# Mutational series of a minibinder against a putative ester cyclase from Cognatishimia

Target, the putative ester cyclase: MSEKVKLLEQWFQRVWNEADLDAIDDYFSQDTKAGGLMPDMRLGPQDFKDFVPLILALLDDLHIELLNNTENEDWLQSLYKVTALSAATSAPIQVLGQVTVRVENGKIIEAYNCFDFMGFFEQLGQLPEQSIAICLTGGNLR

Starting minibinder, 81 residues: SNARFARNLRAALEAVLATMSSPKDDAKLRELAEPMRRWGIKFLNHEREKLGEGPEADAALDDLGDQMVAGFAKPLVANLR

Computed backbone of the complex, before any changes:
Amino acid sequence: MSEKVKLLEQWFQRVWNEADLDAIDDYFSQDTKAGGLMPDMRLGPQDFKDFVPLILALLDDLHIELLNNTENEDWLQSLYKVTALSAATSAPIQVLGQVTVRVENGKIIEAYNCFDFMGFFEQLGQLPEQSIAICLTGGNLR
Amino acid sequence: SNARFARNLRAALEAVLATMSSPKDDAKLRELAEPMRRWGIKFLNHEREKLGEGPEADAALDDLGDQMVAGFAKPLVANLR
């Protein structure tokens, strides 16, 4: 297992699976910018310290695991799976995400996420079932 | 717009806290209050950069802040129970 893959696994394990927010600073530098979670926004370490607990409050038994990894020089592309239970209903959640990270000196210094928020919130019951299909037919979700 | 959001978020969270009967749930909601406030303000500041200044931007940001207050407090409290 490469050092970059190990670093990303530990990031997901400590920060997300174990909810250890103090660990964020072990994986991010103060200059780190992560995109792709909110449109046009780049998030740093403090932003994640606010964001992670808001997501975790929706869930029980969160587990994130890496499925496939591709590396080139300082870069790692990872496909990952998120499983959890809805904290409100105990319904199971399973979605995929992707992240591309650049690693320097044992820290993630930039990241680009593509996470299935549509599927995630649909499974939590916060979006209508079949929201993508409704939108593909030109309908609106409101 | 930031002050309106912060004031309305605080009022909404205090109203929810007043209906809670569990010290455990009360403590969890209080821990999320500052992350909610900081995250909401970051989002409003980001949108301000796109919209600029003026009464039309102010109104749009106030509307967005009001929507976030409704969205932040209500689902998180339901999921904590």

The site on the target combined helical and loop surface. The helical part presented the nonpolar residues F51, P53, L54, A57 and L58 beside the acidic D47 and D50. Loops supplied further nonpolar side chains (L37, M38, M41, L43, A87 and A88) and the acidic D40 and D60.

The starting binder engaged this site mainly through helix 2, with a smaller contribution from helix 3. Each design was made from, and compared with, the best sequence up to that point, termed the parent sequence. All structures and effects on binding were computed, and none was measured experimentally.

## Design 1: L32F/K50Q/N79H

Binder L32 and K50, both in helix 2, were changed to phenylalanine and glutamine, and N79 in helix 3 to histidine. L32 had rested on target P53, K50 had formed a salt bridge with target D40, and N79 had lain against target L58 and A88.

The combination was predicted to leave binding essentially unchanged, and the starting design remained the parent sequence. F32 reached target L54 as well as P53, whereas Q50 made no lasting contact and H79 only grazed target A57. Added nonpolar contact may have offset the losses, although each mutation could also have mattered little.

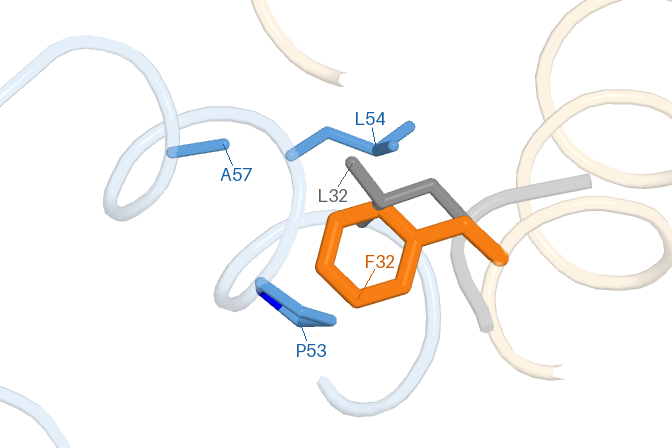
L32F beside target P53, L54 and A57, with the old side chain in gray, the new one in orange and target residues in blue. In every panel, a dashed line is a polar contact in that particular model; the text goes by what most predictions agree on, which may be fewer bonds.

## Design 2: L76M

Methionine replaced binder L76, a helix 3 residue in glancing contact with target L54, A57 and L58.

In silico, this design performed on a par with the parent sequence, and it was not carried forward. M76 brushed target L54 and L58 without settling against either. Exchanging one nonpolar side chain for a more flexible one of similar size probably buried little additional surface.

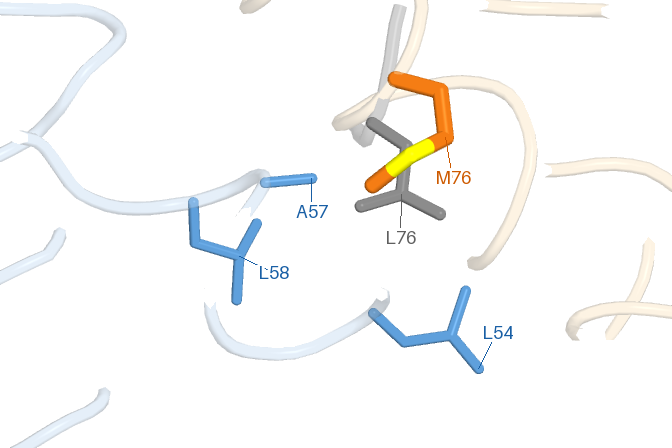
L76M with target L54, A57 and L58.

## Design 3: P35H

Binder P35, which sat within helix 2 against target D50, was mutated to histidine.

The mutation was predicted to boost binding greatly, and the design became the parent sequence. H35 lay against target D50 and P53 and formed hydrogen bonds to D50 and to the backbone of target K49, while binder L32 lost its contact with P53. Two effects plausibly contributed. Proline lacks a backbone amide hydrogen and tends to distort helices, so its removal may have steadied helix 2. Its side chain also cannot donate a hydrogen bond to a nearby carboxylate, as that of histidine can.

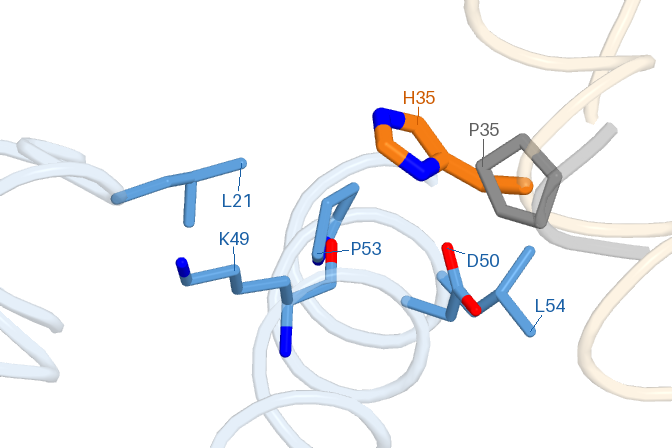
P35H with target L21, K49, D50, P53 and L54.

## Design 4: W39K/K42H/K50N

Along binder helix 2, W39 became lysine, K42 histidine and K50 asparagine. W39 had nestled among target M38, L43, F51 and L54. K42 had contacted target M41 and formed a salt bridge with target D47, while K50 by now only skimmed target D40.

This design underperformed the parent sequence in silico by a wide margin and was discarded. The binder could not be placed reliably on the target, so no new contacts could be assigned. Burying a charged lysine among nonpolar residues would be costly, and a largely neutral histidine would be a poor substitute in the salt bridge. Both are reasonable explanations, but the mutations were not separated.

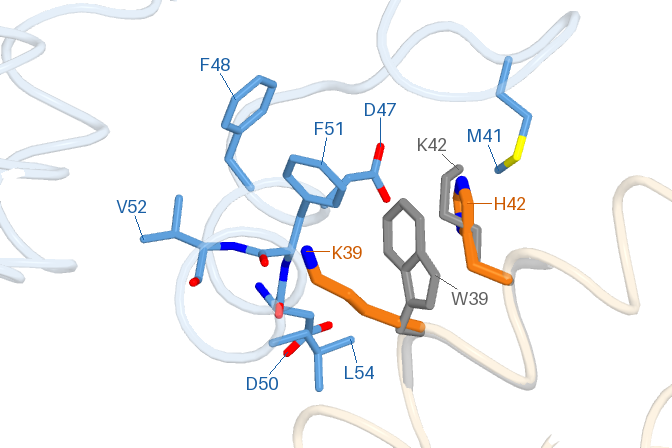
W39K and K42H, with the variant superimposed on the pose of the parent sequence, near target residues including M41, D47, F51 and L54.

## Design 5: P75V

In helix 3, valine was substituted for binder P75, which had leaned on target L58.

A large gain in binding was predicted, and P75V joined P35H in the parent sequence. V75 contacted target A57 instead, and binder R81, at the C terminus, gained a salt bridge with target D60. Replacing a helical proline may have let the end of helix 3 adopt a more favorable position, in which case the benefit would extend beyond the valine's own nonpolar contact.

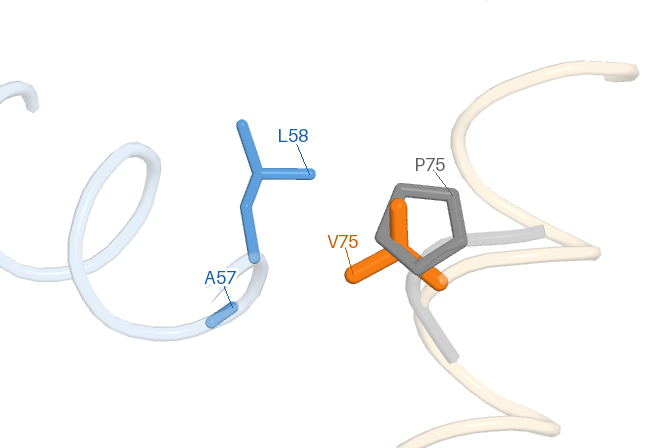
P75V with target A57 and L58.

## Design 6: A60V

Binder A60, a helix 3 residue with no persistent target contact, was enlarged to valine.

The mutation was predicted to be harmless but of no benefit, so the parent sequence was retained. V60 likewise stayed clear of the target, which presumably left its extra nonpolar bulk with nothing to contribute to the interface.

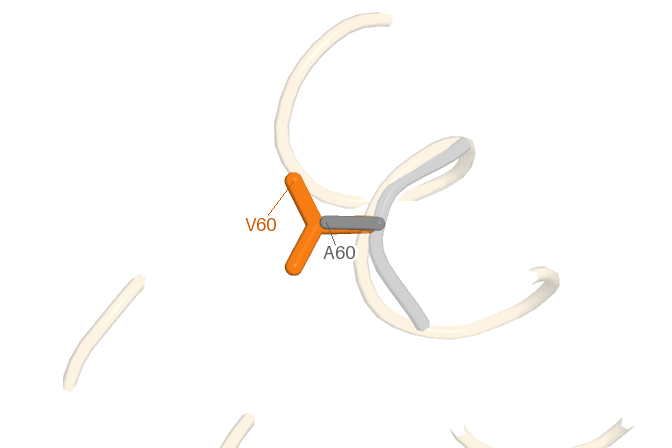
A60V on the binder, with no target residue near enough to be drawn.

## Design 7: W39F/F43I/A78V

Binder W39 and F43 in helix 2 were reduced to phenylalanine and isoleucine, and A78 in helix 3 was enlarged to valine. W39 had contacted target M38, L43, F51 and L54, F43 had touched target M38, and A78 had lacked a stable partner.

The design outperformed the parent sequence in silico, and all three mutations were carried forward. F39 fitted among target L37, L43, D50, F51 and L54, I43 kept the contact with M38, and V78 reached target A87 and A88. Nearby, binder K42 gained contact with target L43. Binder H46 left target D40, meeting target M38 and forming a hydrogen bond to the backbone of target P39.

Smaller hydrophobic side chains may have allowed helix 2 to sit closer to the target loop, while valine extended the nonpolar footprint of helix 3. The improvement could not be attributed to any one mutation.

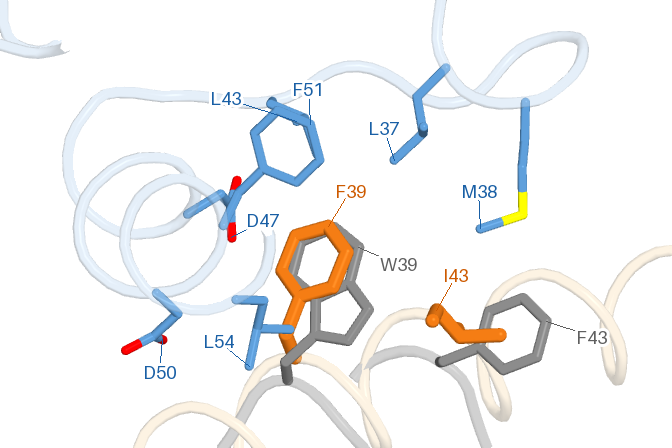
W39F and F43I with target L37, M38, L43, D47, D50, F51 and L54.

## Design 8: K42E

The charge of binder K42 was reversed by mutation to glutamate. This helix 2 lysine had lain along target M41, L43 and D47, forming a salt bridge with D47 and a hydrogen bond to the backbone of target R42.

K42E was predicted to diminish binding and was rejected. E42 placed a negative charge close to target D47 and kept none of the lysine's favorable interactions, and the contacts of binder F39 and H46 also shifted. The likeliest cause was the replacement of an attractive charge pair with a repulsive one.

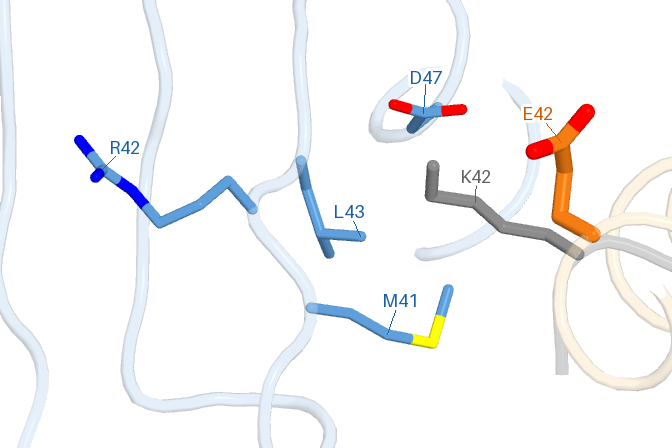
K42E with target M41, R42, L43 and D47.

## Design 9: N45D

Aspartate replaced binder N45, which belonged to helix 2 but did not consistently touch the target.

Predicted binding stayed about the same, and the parent sequence was unchanged. D45 made no stable contact either. An added negative charge thus appeared tolerable on this helix at a position that did not engage the target's acidic residues.

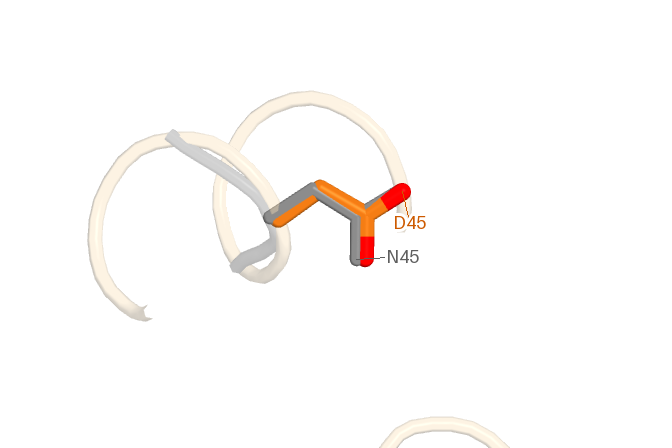
N45D on the binder, with no target residue within drawing distance.

## Design 10: A3E/R10Q/E53D

Binder A3 and R10 in helix 1 became glutamate and glutamine, and the loop residue E53 became aspartate. None had been in sustained contact with the target.

The design roughly matched the parent sequence in silico and was set aside. All three new residues remained outside the interface. Although the mutations shifted the binder's net charge in the negative direction, they were probably too remote from the site to matter.

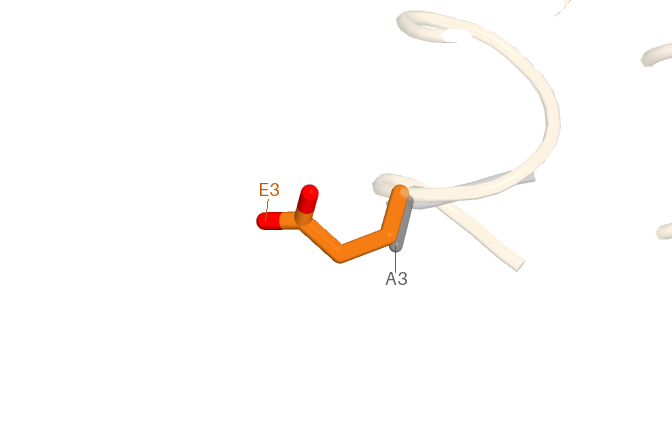
A3E on the binder, with no target residue close enough to appear.

## Design 11: H46F

Binder H46 in helix 2 was mutated to phenylalanine. The histidine had rested on target M38 and M41 and formed a hydrogen bond to the backbone of target P39.

The exchange was predicted to be neutral, and histidine was kept. F46 covered target M38, P39 and M41 but could not form the hydrogen bond. Either the added nonpolar contact compensated for that loss, or the bond contributed little.

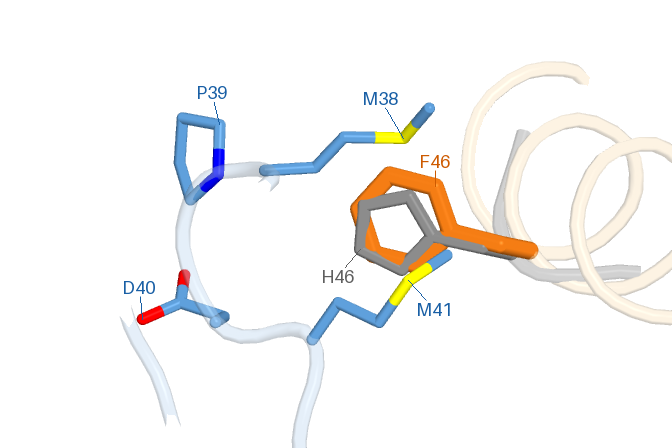
H46F with target M38, P39, D40 and M41.

## Design 12: L32W/H46V/N79M

Tryptophan and valine replaced binder L32 and H46 in helix 2, and methionine replaced N79 in helix 3. L32 and N79 had both contacted target A57, with N79 also hydrogen bonded to its backbone. H46 had engaged target M38, M41 and the backbone of P39.

Together the mutations were predicted to be harmful, and none was retained. W32 contacted target P53 and A57 and formed a hydrogen bond to the P53 backbone. However, V46 touched only target M41, and M79 merely grazed A57, without the hydrogen bond. Elsewhere, binder F72 lost contact with target L54, and binder E47 gained contact with target M38. The losses at positions 46 and 79 may have outweighed the gains, or the bulky tryptophan may have displaced its neighbors.

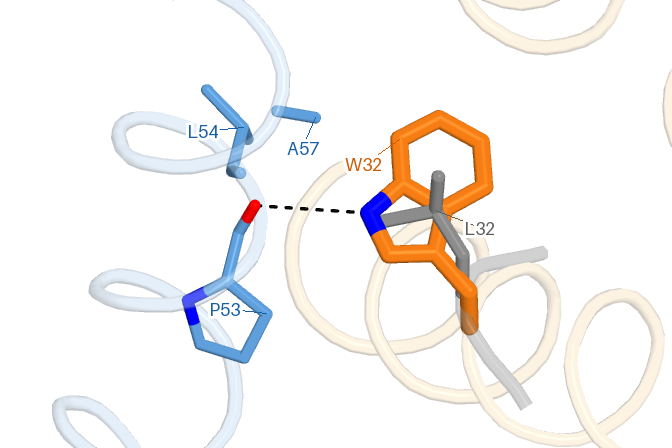
L32W with target P53, L54 and A57.

## Design 13: H46Y

Tyrosine was introduced in place of binder H46, whose ring had met target M38 and M41 while bonding to the backbone of target P39.

This design neither outperformed nor underperformed the parent sequence appreciably in silico, and it was not adopted. Y46 lay against target M38, P39 and M41 and preserved a hydrogen bond to the P39 backbone. Having both the extra contact and the bond brought no evident advantage, suggesting that histidine already captured most of what this loop offered.

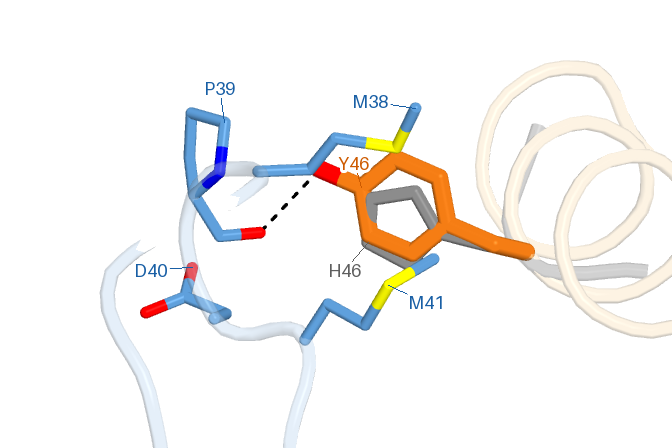
H46Y with target M38, P39, D40 and M41.

## Design 14: H35S

Binder H35 in helix 2 was shortened to serine. It had contacted target D50 and P53, with hydrogen bonds to D50 and the backbone of target K49.

Serine was predicted to be harmless, though no better, and H35 stayed in the parent sequence. S35 retained the contact and hydrogen bond with target D50 but not the bond to K49, and binder L32 regained contact with target P53. The earlier gain from P35H therefore probably reflected what histidine and serine share, namely a normal backbone amide and a donor for D50, more than the histidine ring itself.

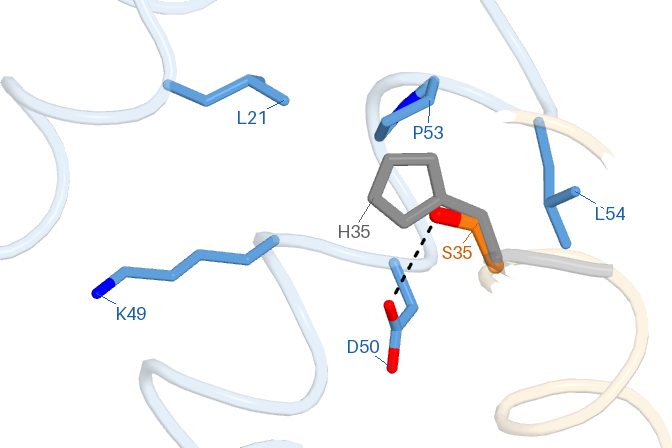
H35S with target L21, K49, D50, P53 and L54.

## Design 15: H46W

Binder H46, the helix 2 partner of target M38, M41 and the P39 backbone, was enlarged to tryptophan.

No appreciable change in binding was predicted, and the parent sequence stood. Like tyrosine, W46 contacted target M38, P39 and M41 and formed a hydrogen bond to the P39 backbone. The similar behavior of all the aromatic residues suggested a fairly open position that accommodated rings of different sizes without rewarding extra bulk.

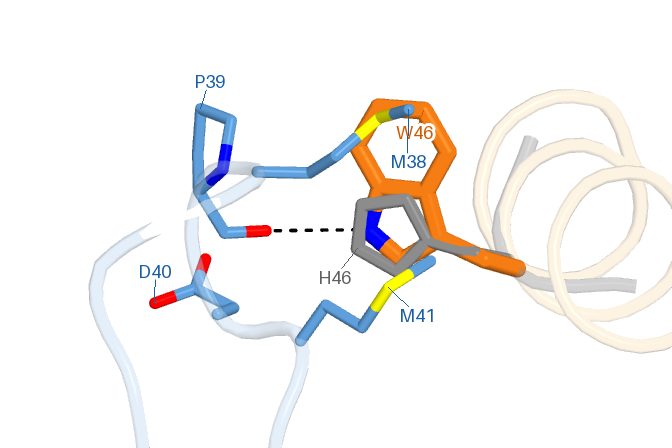
H46W with target M38, P39, D40 and M41.

## Design 16: V78L

Leucine replaced binder V78, which had projected from helix 3 onto target A87 and A88.

The design was about level with the parent sequence in silico, so valine was retained. L78 touched the same two alanines and found no further partner. This small nonpolar patch was probably covered adequately by valine.

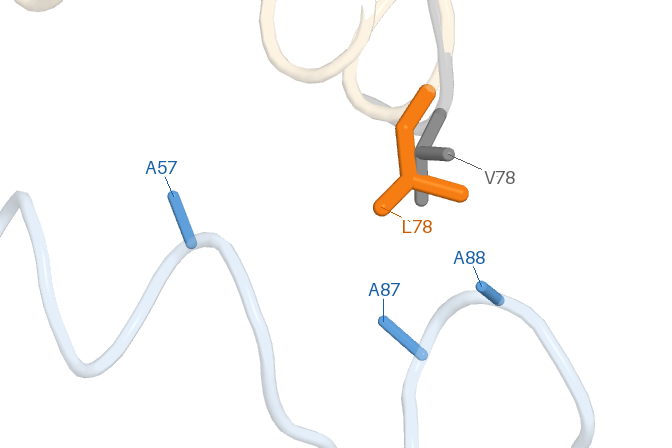
V78L with target A57, A87 and A88.

## Final sequence: P35H/W39F/F43I/P75V/A78V

Design 7 was the best of the series. It far outperformed the starting design in silico, and its interface was modelled with confidence.

Final binder sequence: SNARFARNLRAALEAVLATMSSPKDDAKLRELAEHMRRFGIKILNHEREKLGEGPEADAALDDLGDQMVAGFAKVLVVNLR

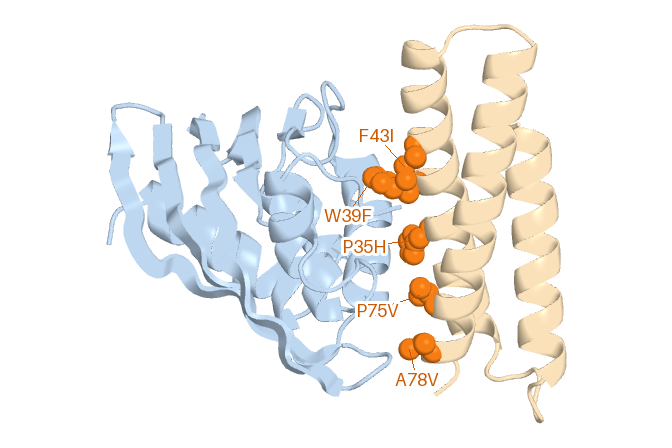
The whole final complex, with the target in pale blue, the binder in pale orange and the side chains that differ from the start as orange spheres.

## Features favored at this site

The predictions favored a binder whose helix 2 paired a hydrophobic center with partners for the target's acidic residues. Binder F39 occupied the patch formed by target L37, L43, F51 and L54, supported by binder I43 on target M38 and by binder M36 and F72 on target L54. Binder R38 and K42 supplied positive charges for target D50 and D47, respectively, although R38 was never varied. Binder position 35 was served about equally by histidine or serine, each hydrogen bonded to D50, and position 46 accepted any of the aromatic rings against target M38 and M41.

On binder helix 3, the favored arrangement placed valine at position 75 against target A57 and valine or leucine at position 78 against target A87 and A88. Binder N79 bonded to the backbone of target A57, and the terminal R81 paired with target D60.

The predictions argued against proline at binder positions 35 and 75 and against a negative charge at position 42. Lysine at position 39 and the L32W/H46V/N79M set were also disfavored, with the caveat that this evidence came only from combined mutations. Changes away from the interface, and extra bulk at positions 46 and 78, brought no predicted benefit.